# Annotated Walk-Through: A Three-Helix Minibinder Against a Rieske Domain-Containing Protein

The target is a Rieske domain-containing protein from Bacteroidota.

Target sequence: MYNKLTYHLIILFFPVFLTGCYDNYISSIPDYPVRLQLNLTSTYPTFRDNPNTFLIFDKPVQATDRVGYGGVLVYVGFDGNYYAFDLACPYEAKQNVKVTPNELGQVVCETCGSIYDISYGIGNPVKGPSKEILKRYKTSLQGDILYISN

Starting binder design, 75 residues: SFIDMLREELKENPNEETAIAVILLAKQYIGVIMRLVKKYKKEGKDKRKLRMYQKELRKSLKAVAEMKETYFELQ

Structure prediction before any mutation:
């Protein structure tokens, strides 16, 4: 009655599901608070609705700002959505080793050579030694204000 | 189709400058298709057109992946 093939399929699928490299991994980037509020009409009108553009927040501008571990990259994807990532390279995992955007919807770590695709808001590694996605933060546009938080 | 034209351009001109140009145009095209998919999903009116754009999206994402591979080989 017990089917060994069914057991092997469940066991193989179950460990992959539980280890879920993309679902249950612990980020190499520490959980520092993130809180930014951006007025996209008055302060950042050229960023609003402008695909493949970005803003960098590596220091608080307002007293209430929290910029995570390495700082926050705020990005308009090619799909027109707003995304936010920590600037720290997940491979180097150091507060001062930051990724830099290029013209192709990617960010590059000059220290390790890892390249991450941010074009549609995932931040997955595409070249170099890193196997970890960028640390992502929530974005919410409410009227004129883009809220970024964790 | 537009994405097929971009693939062919890179095949005919396999250099770094062409690869950058076709990848940027393809990513912009995909962005437009993603907005159309979102629109037709939300409206729920024309399921045939929704499926058409979803198919074009999958085709275009695969094309960009191939273009990126060519770009990395040119490095």
């Amino acid at each position: 009655m017990y089917n060994k093939l069914t057991y092997h399929l469940i066991i193989l699928f179950f460990p992959v599901f539980l280890t879920g490299c993309y679902d249950n991994y612990i980020s190499s980037i520490p959980d520092y608070p993130v809180r930014l509020q951006l007025n996209l009409t008055s302060t950042y009108p050229t960023f609003r609705d402008n695909p493949n553009t970005f803003l960098i927040f590596d220091k608080p501008v307002q007293a209430t700002d929290r910029v995570g571990y390495g700082g926050v990259l705020v990005y308009v994807g090619f799909d027109g959505n707003y995304y936010a990532f920590d600037l720290a390279c997940p491979y180097e995992a150091k507060q001062n080793v930051k990724v830099t955007p290029n013209e192709l919807g990617q960010v590059v770590c000059e220290t390790c050579g890892s390249i991450y695709d941010i074009s549609y808001g995932i931040g997955n590694p595409v070249k170099g030694p890193s196997k970890e996605i960028l640390k992502r933060y929530k974005t919410s546009l409410q009227g004129d204000i883009l809220y970024i938080s964790n | 189709s537009f994405i097929d034209m971009l693939r062919e351009e890179l095949k005919e001109n396999p250099n770094e400058e062409t690869a950058i140009a076709v990848i940027l145009l393809a990513k912009q095209y995909i962005g437009v298709i993603m907005r159309l998919v979102k629109k037709y999903k939300k409206e729920g009116k024309d399921k045939r057109k929704l499926r058409m754009y979803q198919k074009e999206l999958r085709k275009s994402l695969k094309a960009v992946a191939e273009m990126k591979e060519t770009y990395f080989e040119l490095q």

Every structure and every outcome described here is computed by a structure prediction model, and none has been confirmed by experiment.

## E43Q

The starting design serves as the first reference. This variant replaces E43, near the end of the binder's helix 2, with glutamine. The substitution removes a negative charge while keeping a side chain of similar size and shape. In the reference, E43 makes no lasting contact with the target.

The variant is essentially level with the reference in predicted binding, so the starting design remains the reference. Q43 makes no lasting contact either. The modelled pose shifts a little, and F72 on the binder's helix 3 now packs against the target's I115, but this brings no clear gain. The likely reason for the flat result is that position 43 lies away from the interface, where a change of charge matters little.

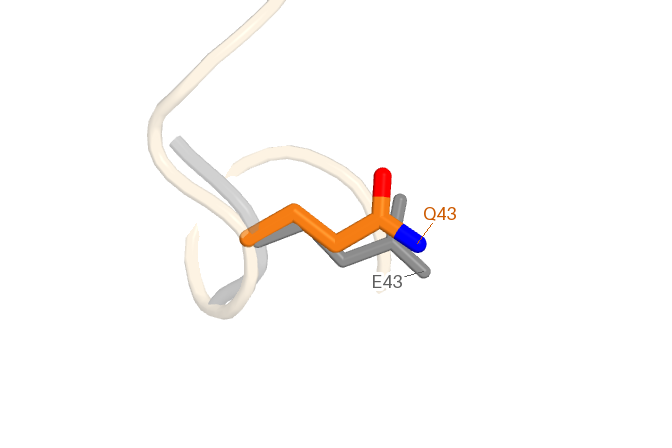
Close-up of E43Q, with the old side chain in gray and the new one in orange; no target residue (blue) is close enough to be drawn. These views use one predicted model apiece and draw its polar contacts as dashes; the text follows the consensus of the predictions, so the two can differ.

## I20G/Q28E

Two substitutions on helix 2 arrive together. I20 packs against the target's L104, and Q28 lies against the target's F78. Glycine at 20 removes the whole side chain, while glutamate at 28 keeps roughly the same size but adds a negative charge.

This variant is a far poorer predicted binder, and the reference does not change. The model gives no reliable placement for either new residue, so there are no new contacts to read. One plausible reason is that glycine leaves L104 without its greasy partner, while a charge is a poor match for the aromatic face of F78. Because the two changes come together, the loss cannot be assigned to either one.

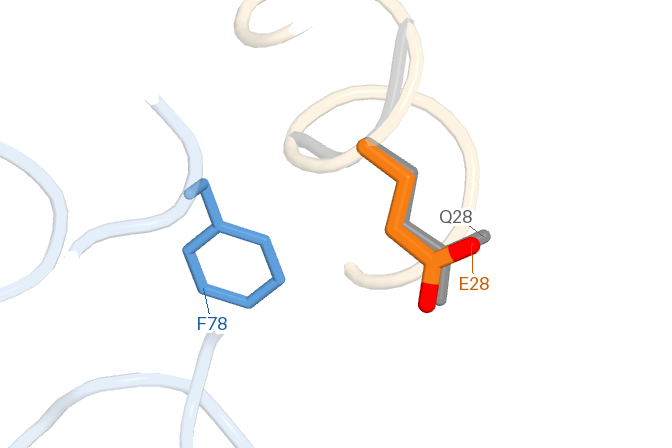
Close-up of Q28E, laid onto the earlier design's pose, with the target's F78.

## I30W

I30 sits further along helix 2 and packs against the target's Y120. Tryptophan is also hydrophobic, but it is much larger and carries a flat double ring. The question is whether this spot has room for it.

The variant is a far poorer predicted binder, and the starting design stays as the reference. W30 has no dependable modelled position, so its contacts cannot be described. Its bulk is the likely problem: a side chain this large may not fit where isoleucine meets Y120 without pushing the two surfaces apart.

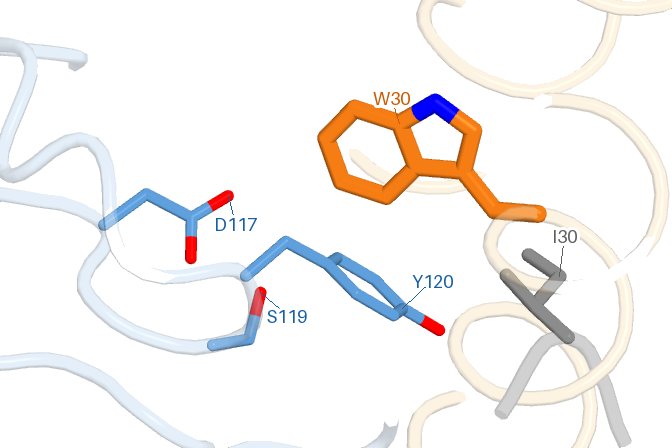
Close-up of I30W, with the target's D117, S119 and Y120.

## K27Y

K27, in the middle of helix 2, has the richest set of contacts in the reference. Its side chain packs against the target's F78 and S119, forms a salt bridge with D117, and hydrogen-bonds to S119 and to the backbone of L104. Its own backbone also hydrogen-bonds to Y120. Tyrosine replaces the long, positively charged chain with an aromatic ring bearing a hydroxyl group.

The result is a far poorer predicted binder, and the reference is kept. The model does not settle on a trustworthy arrangement for Y27. The likely reason is charge: tyrosine is neutral at ordinary pH, so it cannot replace lysine's salt bridge with D117.

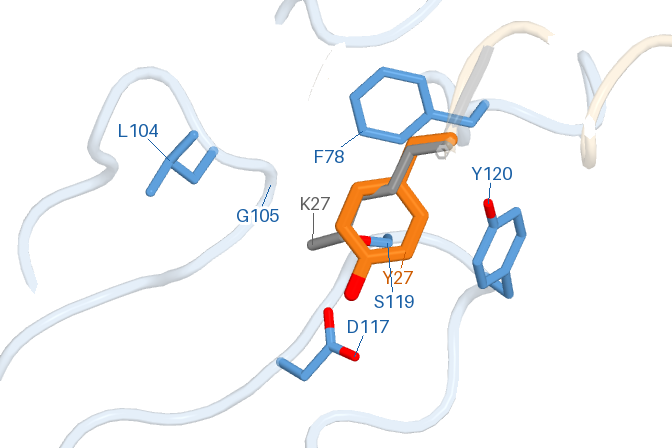
Close-up of K27Y, laid onto the earlier design's pose, with the target's F78, L104, G105, D117, S119 and Y120.

## K68I

The next substitution moves to helix 3. In the reference, K68 forms a salt bridge with the target's D117, the same acidic residue that K27 engages. Isoleucine is shorter, greasy and uncharged.

The variant is a poorer predicted binder, though the drop is smaller than the one seen with K27Y, and the reference is unchanged. I68 has no confidently modelled contacts. The loss fits a simple reading: a hydrophobic side chain cannot form a salt bridge, and it offers D117 nothing in exchange.

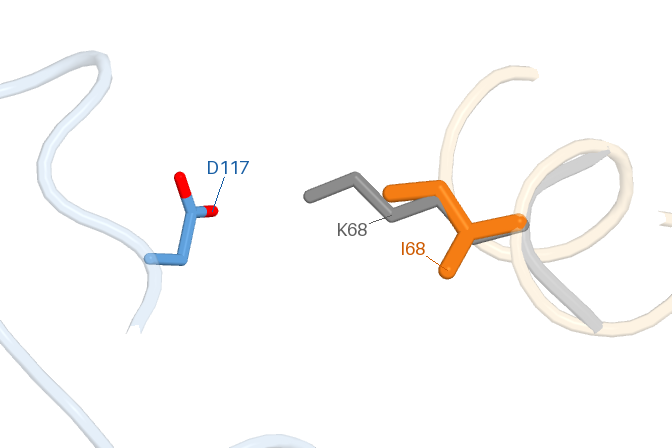
Close-up of K68I, laid onto the earlier design's pose, with the target's D117.

## K38L

K38 lies toward the far end of helix 2 and has no lasting contact with the target in the reference. Leucine exchanges its positive charge for a compact hydrophobic side chain.

Despite the lack of contacts to lose, this is a far poorer predicted binder, and the starting design remains the reference. The model is unsure where L38 belongs relative to the target. The contacts do not explain the size of this drop. It is a useful reminder that a residue with no listed partner can still matter to the prediction.

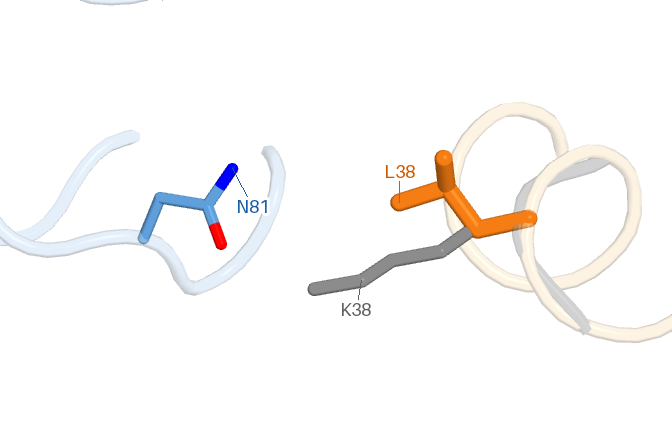
Close-up of K38L, laid onto the earlier design's pose, with the target's N81.

## G31S

G31 is next to I30 on helix 2. Having no side chain, it makes only slight contact with the target's F78, D79 and Y120. Serine adds a small polar group, among the most modest changes possible here.

Even so, the variant is a far poorer predicted binder, and the reference is retained. S31 cannot be placed with confidence. The probable reason is space: where the helix comes this close to the target, even a few added atoms may be too many.

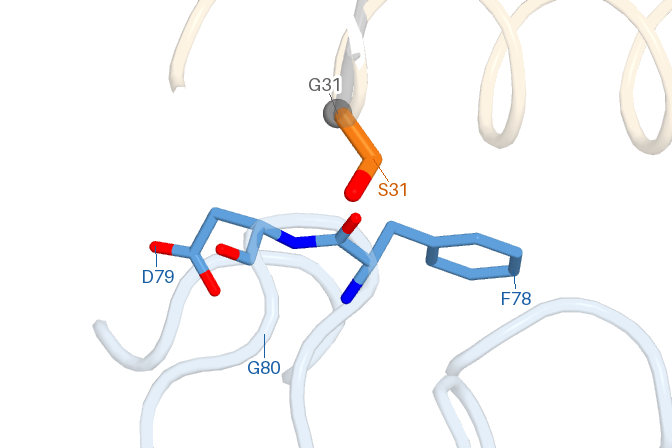
Close-up of G31S, laid onto the earlier design's pose, with the target's F78, D79 and G80.

## I20W

This variant returns to I20, which packs against the target's L104. Here the hydrophobic character is kept and the size increased, whereas I20G/Q28E took the side chain away.

It is a far poorer predicted binder, so the reference stays put. No reliable contacts can be assigned to W20. As with I30W, excess bulk is the likely cause, since tryptophan may be too large for the space that isoleucine fills beside L104.

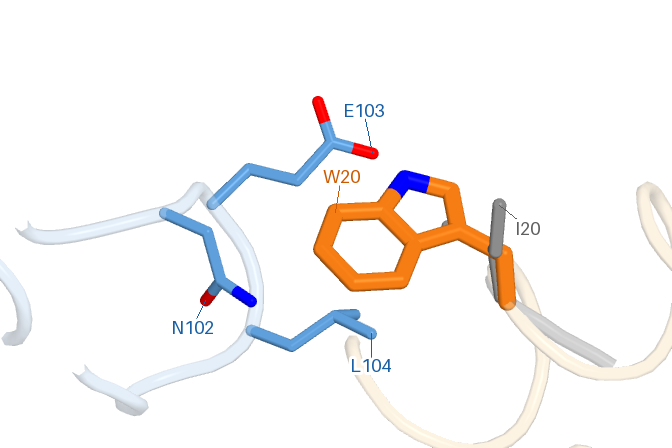
Close-up of I20W, laid onto the earlier design's pose, with the target's N102, E103 and L104.

## K27Y/M34T

K27Y appears again, now joined by M34T one helical stretch further along. K27 has the salt bridge, hydrogen bonds and packing described earlier, while M34 packs against the target's Y120. Threonine is shorter than methionine and partly polar.

The pair is a far poorer predicted binder, and the starting design is still the reference. Neither new residue has a trustworthy position. K27Y has the same outcome when tried alone, so losing lysine's charge may be enough to account for it. Whether M34T adds any harm cannot be told from this variant.

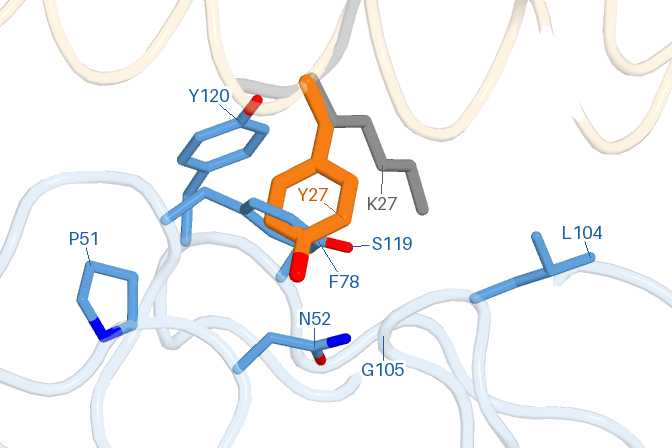
Close-up of K27Y, laid onto the earlier design's pose, with the target's P51, N52, F78, L104, G105, S119 and Y120.

## G31L

At G31, which lies close to the target's F78, D79 and Y120, leucine now tests a large hydrophobic side chain in place of serine's small polar one.

The variant is a far poorer predicted binder, and the reference remains as it was. L31 has no dependable pose. Serine and leucine differ greatly in polarity, yet both fare badly, which again points to a lack of room rather than to the wrong chemistry.

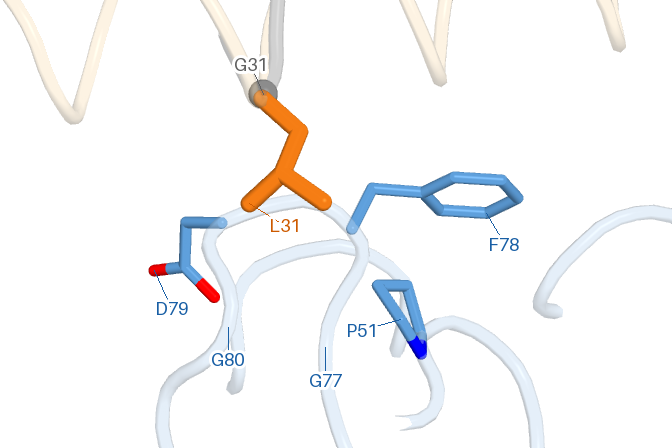
Close-up of G31L, laid onto the earlier design's pose, with the target's P51, G77, F78, D79 and G80.

## Q28M

Q28 packs against the target's F78 in the reference. Methionine has a similar length, but it replaces the polar amide with a flexible, hydrophobic chain.

This variant is a better predicted binder, and it becomes the new reference. M28 keeps the contact with F78 and adds one with the target's P51. The modelled pose also shifts, and I20 now reaches the target's E103 as well as L104. A likely reason is that a greasy side chain suits the nonpolar surfaces of F78 and P51 better than an amide does.

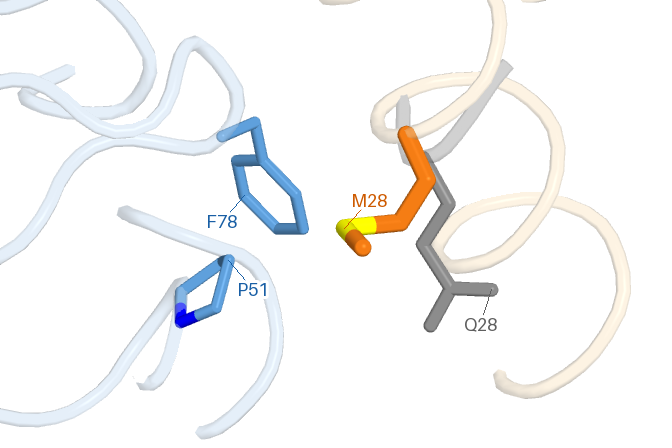
Close-up of Q28M, with the target's P51 and F78.

## P14V

P14 lies in the loop before helix 2 and has no lasting contact with the target. Valine removes proline's rigid ring but remains small and hydrophobic.

In predicted binding the variant is on a par with the reference, so the Q28M design is carried forward unchanged. V14 does not make a lasting contact either. With nothing gained or lost at the interface, a flat result is what one would expect.

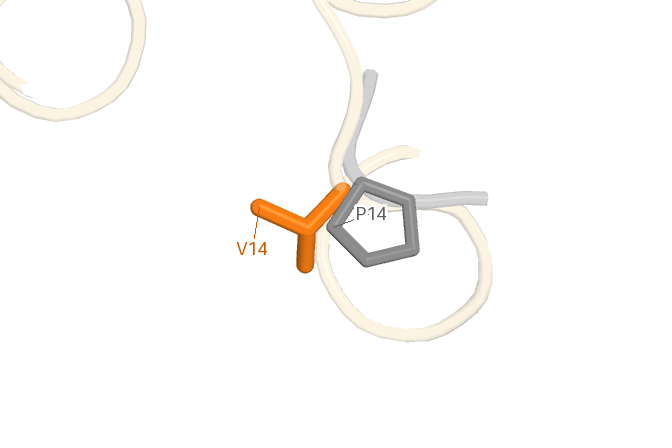
Close-up of P14V; no target residue is close enough to be drawn.

## M67F/F72Y

Both substitutions are on helix 3. M67 has no lasting contact with the target, and F72 only grazes the target's K127. Phenylalanine at 67 exchanges a flexible side chain for an aromatic one, while tyrosine at 72 keeps the ring and adds a hydroxyl group.

The pair is a better predicted binder and becomes the reference. Y72 now packs against K127 and hydrogen-bonds to the target's Q106, while F67 still has no lasting target contact. The new hydrogen bond, which phenylalanine's side chain could not make, is a plausible source of the gain. However, the two changes were not tested apart, so a contribution from F67 remains possible.

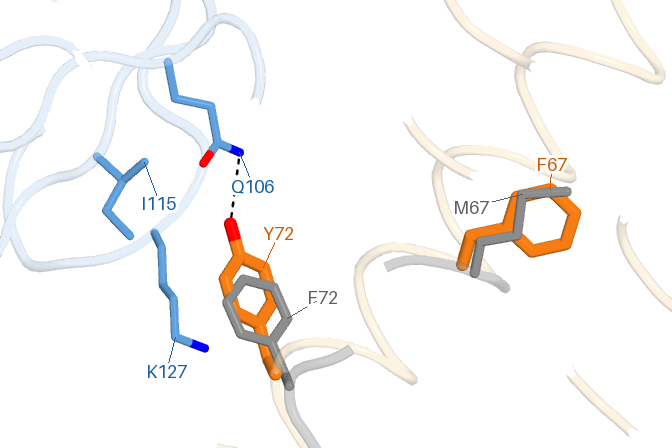
Close-up of F72Y and M67F, with the target's Q106, I115 and K127.

## I20R/M34V

In the current reference, I20 packs against the target's E103 and L104, and M34 packs against Y120. Arginine at 20 brings a long, positively charged chain toward an acidic neighbor. Valine at 34 stays hydrophobic but is shorter.

The variant is a far poorer predicted binder, and the M67F/F72Y design remains the reference. R20 does form a salt bridge with E103, but its packing against L104 is gone, and V34 has no lasting contact with the target. The likely lesson is that one new salt bridge does not make up for the hydrophobic contact lost across the two positions. Their separate shares are unknown.

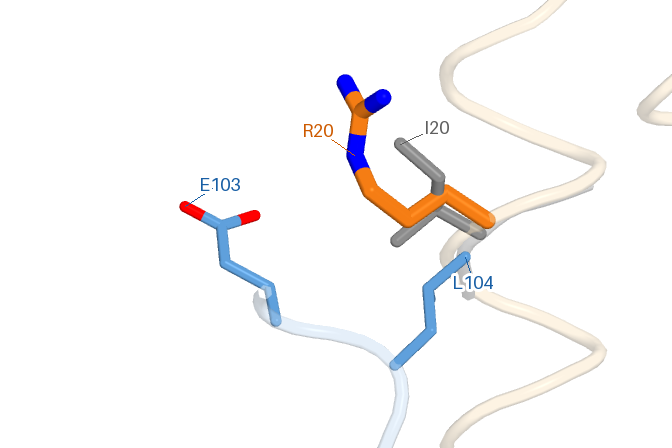
Close-up of I20R, with the target's E103 and L104.

## I30Y/Y72E

I30 packs against the target's Y120, while Y72 hydrogen-bonds to Q106 and packs against K127. This variant puts an aromatic residue at 30 and a negatively charged one at 72.

It is a poorer predicted binder, and the reference holds. Y30 still packs against Y120, but E72 has no lasting contact with the target. The loss of Y72's contacts is the more visible change and may explain the decline, even though glutamate's charge is opposite to that of K127. Since the substitutions come together, I30Y cannot be cleared.

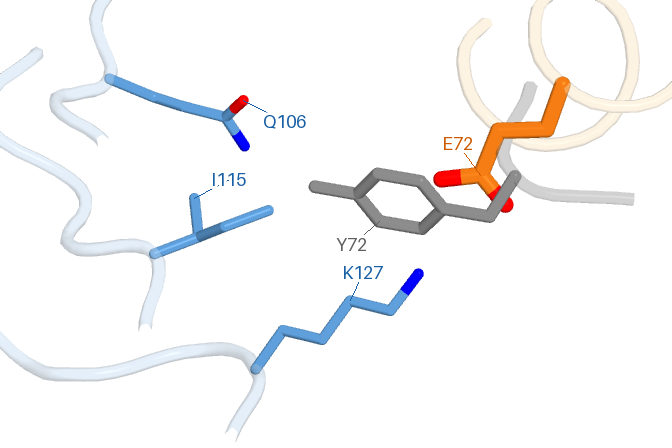
Close-up of Y72E, with the target's Q106, I115 and K127.

## K68E

The last variant returns to position 68. In the current reference, K68 only brushes the target's Q106; the salt bridge with D117 seen in the starting design is no longer listed. Glutamate reverses the charge at this position.

This is a far better predicted binder, and it becomes the reference. E68 hydrogen-bonds to Q106, and its neighbor E69 gains a salt bridge with the target's K127. There are costs too: E68 sits near D117, which carries the same charge, and K27 loses its backbone hydrogen bond to Y120. The new polar contacts probably outweigh these, although the contacts alone do not fully account for so large a gain.

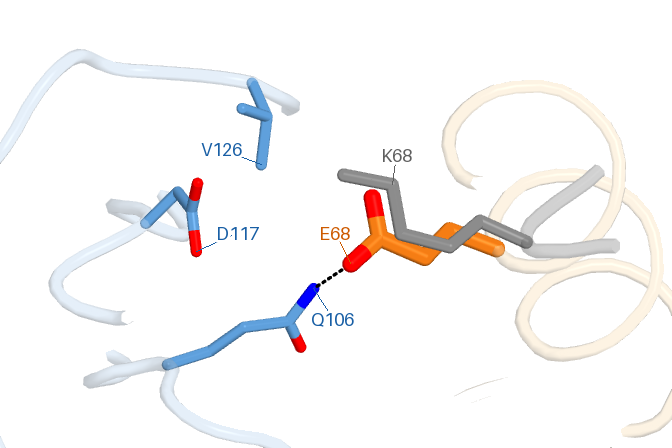
Close-up of K68E, with the target's Q106, D117 and V126.

## The final design

The best predicted design is this last one, which carries Q28M, M67F, F72Y and K68E. It is a far better predicted binder than the starting design, and its interface is modelled with confidence.

Final binder sequence: SFIDMLREELKENPNEETAIAVILLAKMYIGVIMRLVKKYKKEGKDKRKLRMYQKELRKSLKAVAEFEETYYELQ

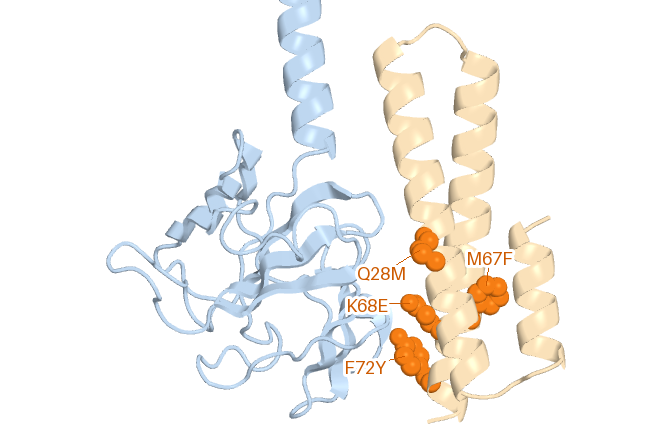
The whole final complex, with the target in pale blue, the binder in pale orange, and the side chains that differ from the start shown as orange spheres.

## What this target wants from a binder

The predictions favor a greasy strip along the binder's helix 2, with one lysine in its middle. I20, I23 and L24 cover the target's L104, with L24 also reaching F78. M28 packs against F78, while I30 and M34 meet Y120. These positions call for hydrophobic side chains of moderate size. Tryptophan does badly at both 20 and 30, and arginine at 20 fails in company with M34V despite its salt bridge.

K27 is best left as lysine. It pairs with the target's D117, and its side chain also hydrogen-bonds to S119 and the backbone of L104. Both variants that replace it with tyrosine are far poorer predicted binders. G31 should stay glycine, since neither a small nor a large side chain is tolerated there.

Helix 3 suits a more polar approach. Tyrosine at 72 can hydrogen-bond to Q106 and pack against K127 and I115, although its benefit was tested only alongside M67F. At 68, glutamate is strongly favored in the later design, while isoleucine is unfavorable in the starting one, so a side chain able to make polar contacts seems the safer choice. E69 adds a salt bridge with K127.

Away from the contacts, caution still pays. Changes at 14 and 43 make little difference, but K38L is costly for reasons the contacts do not show.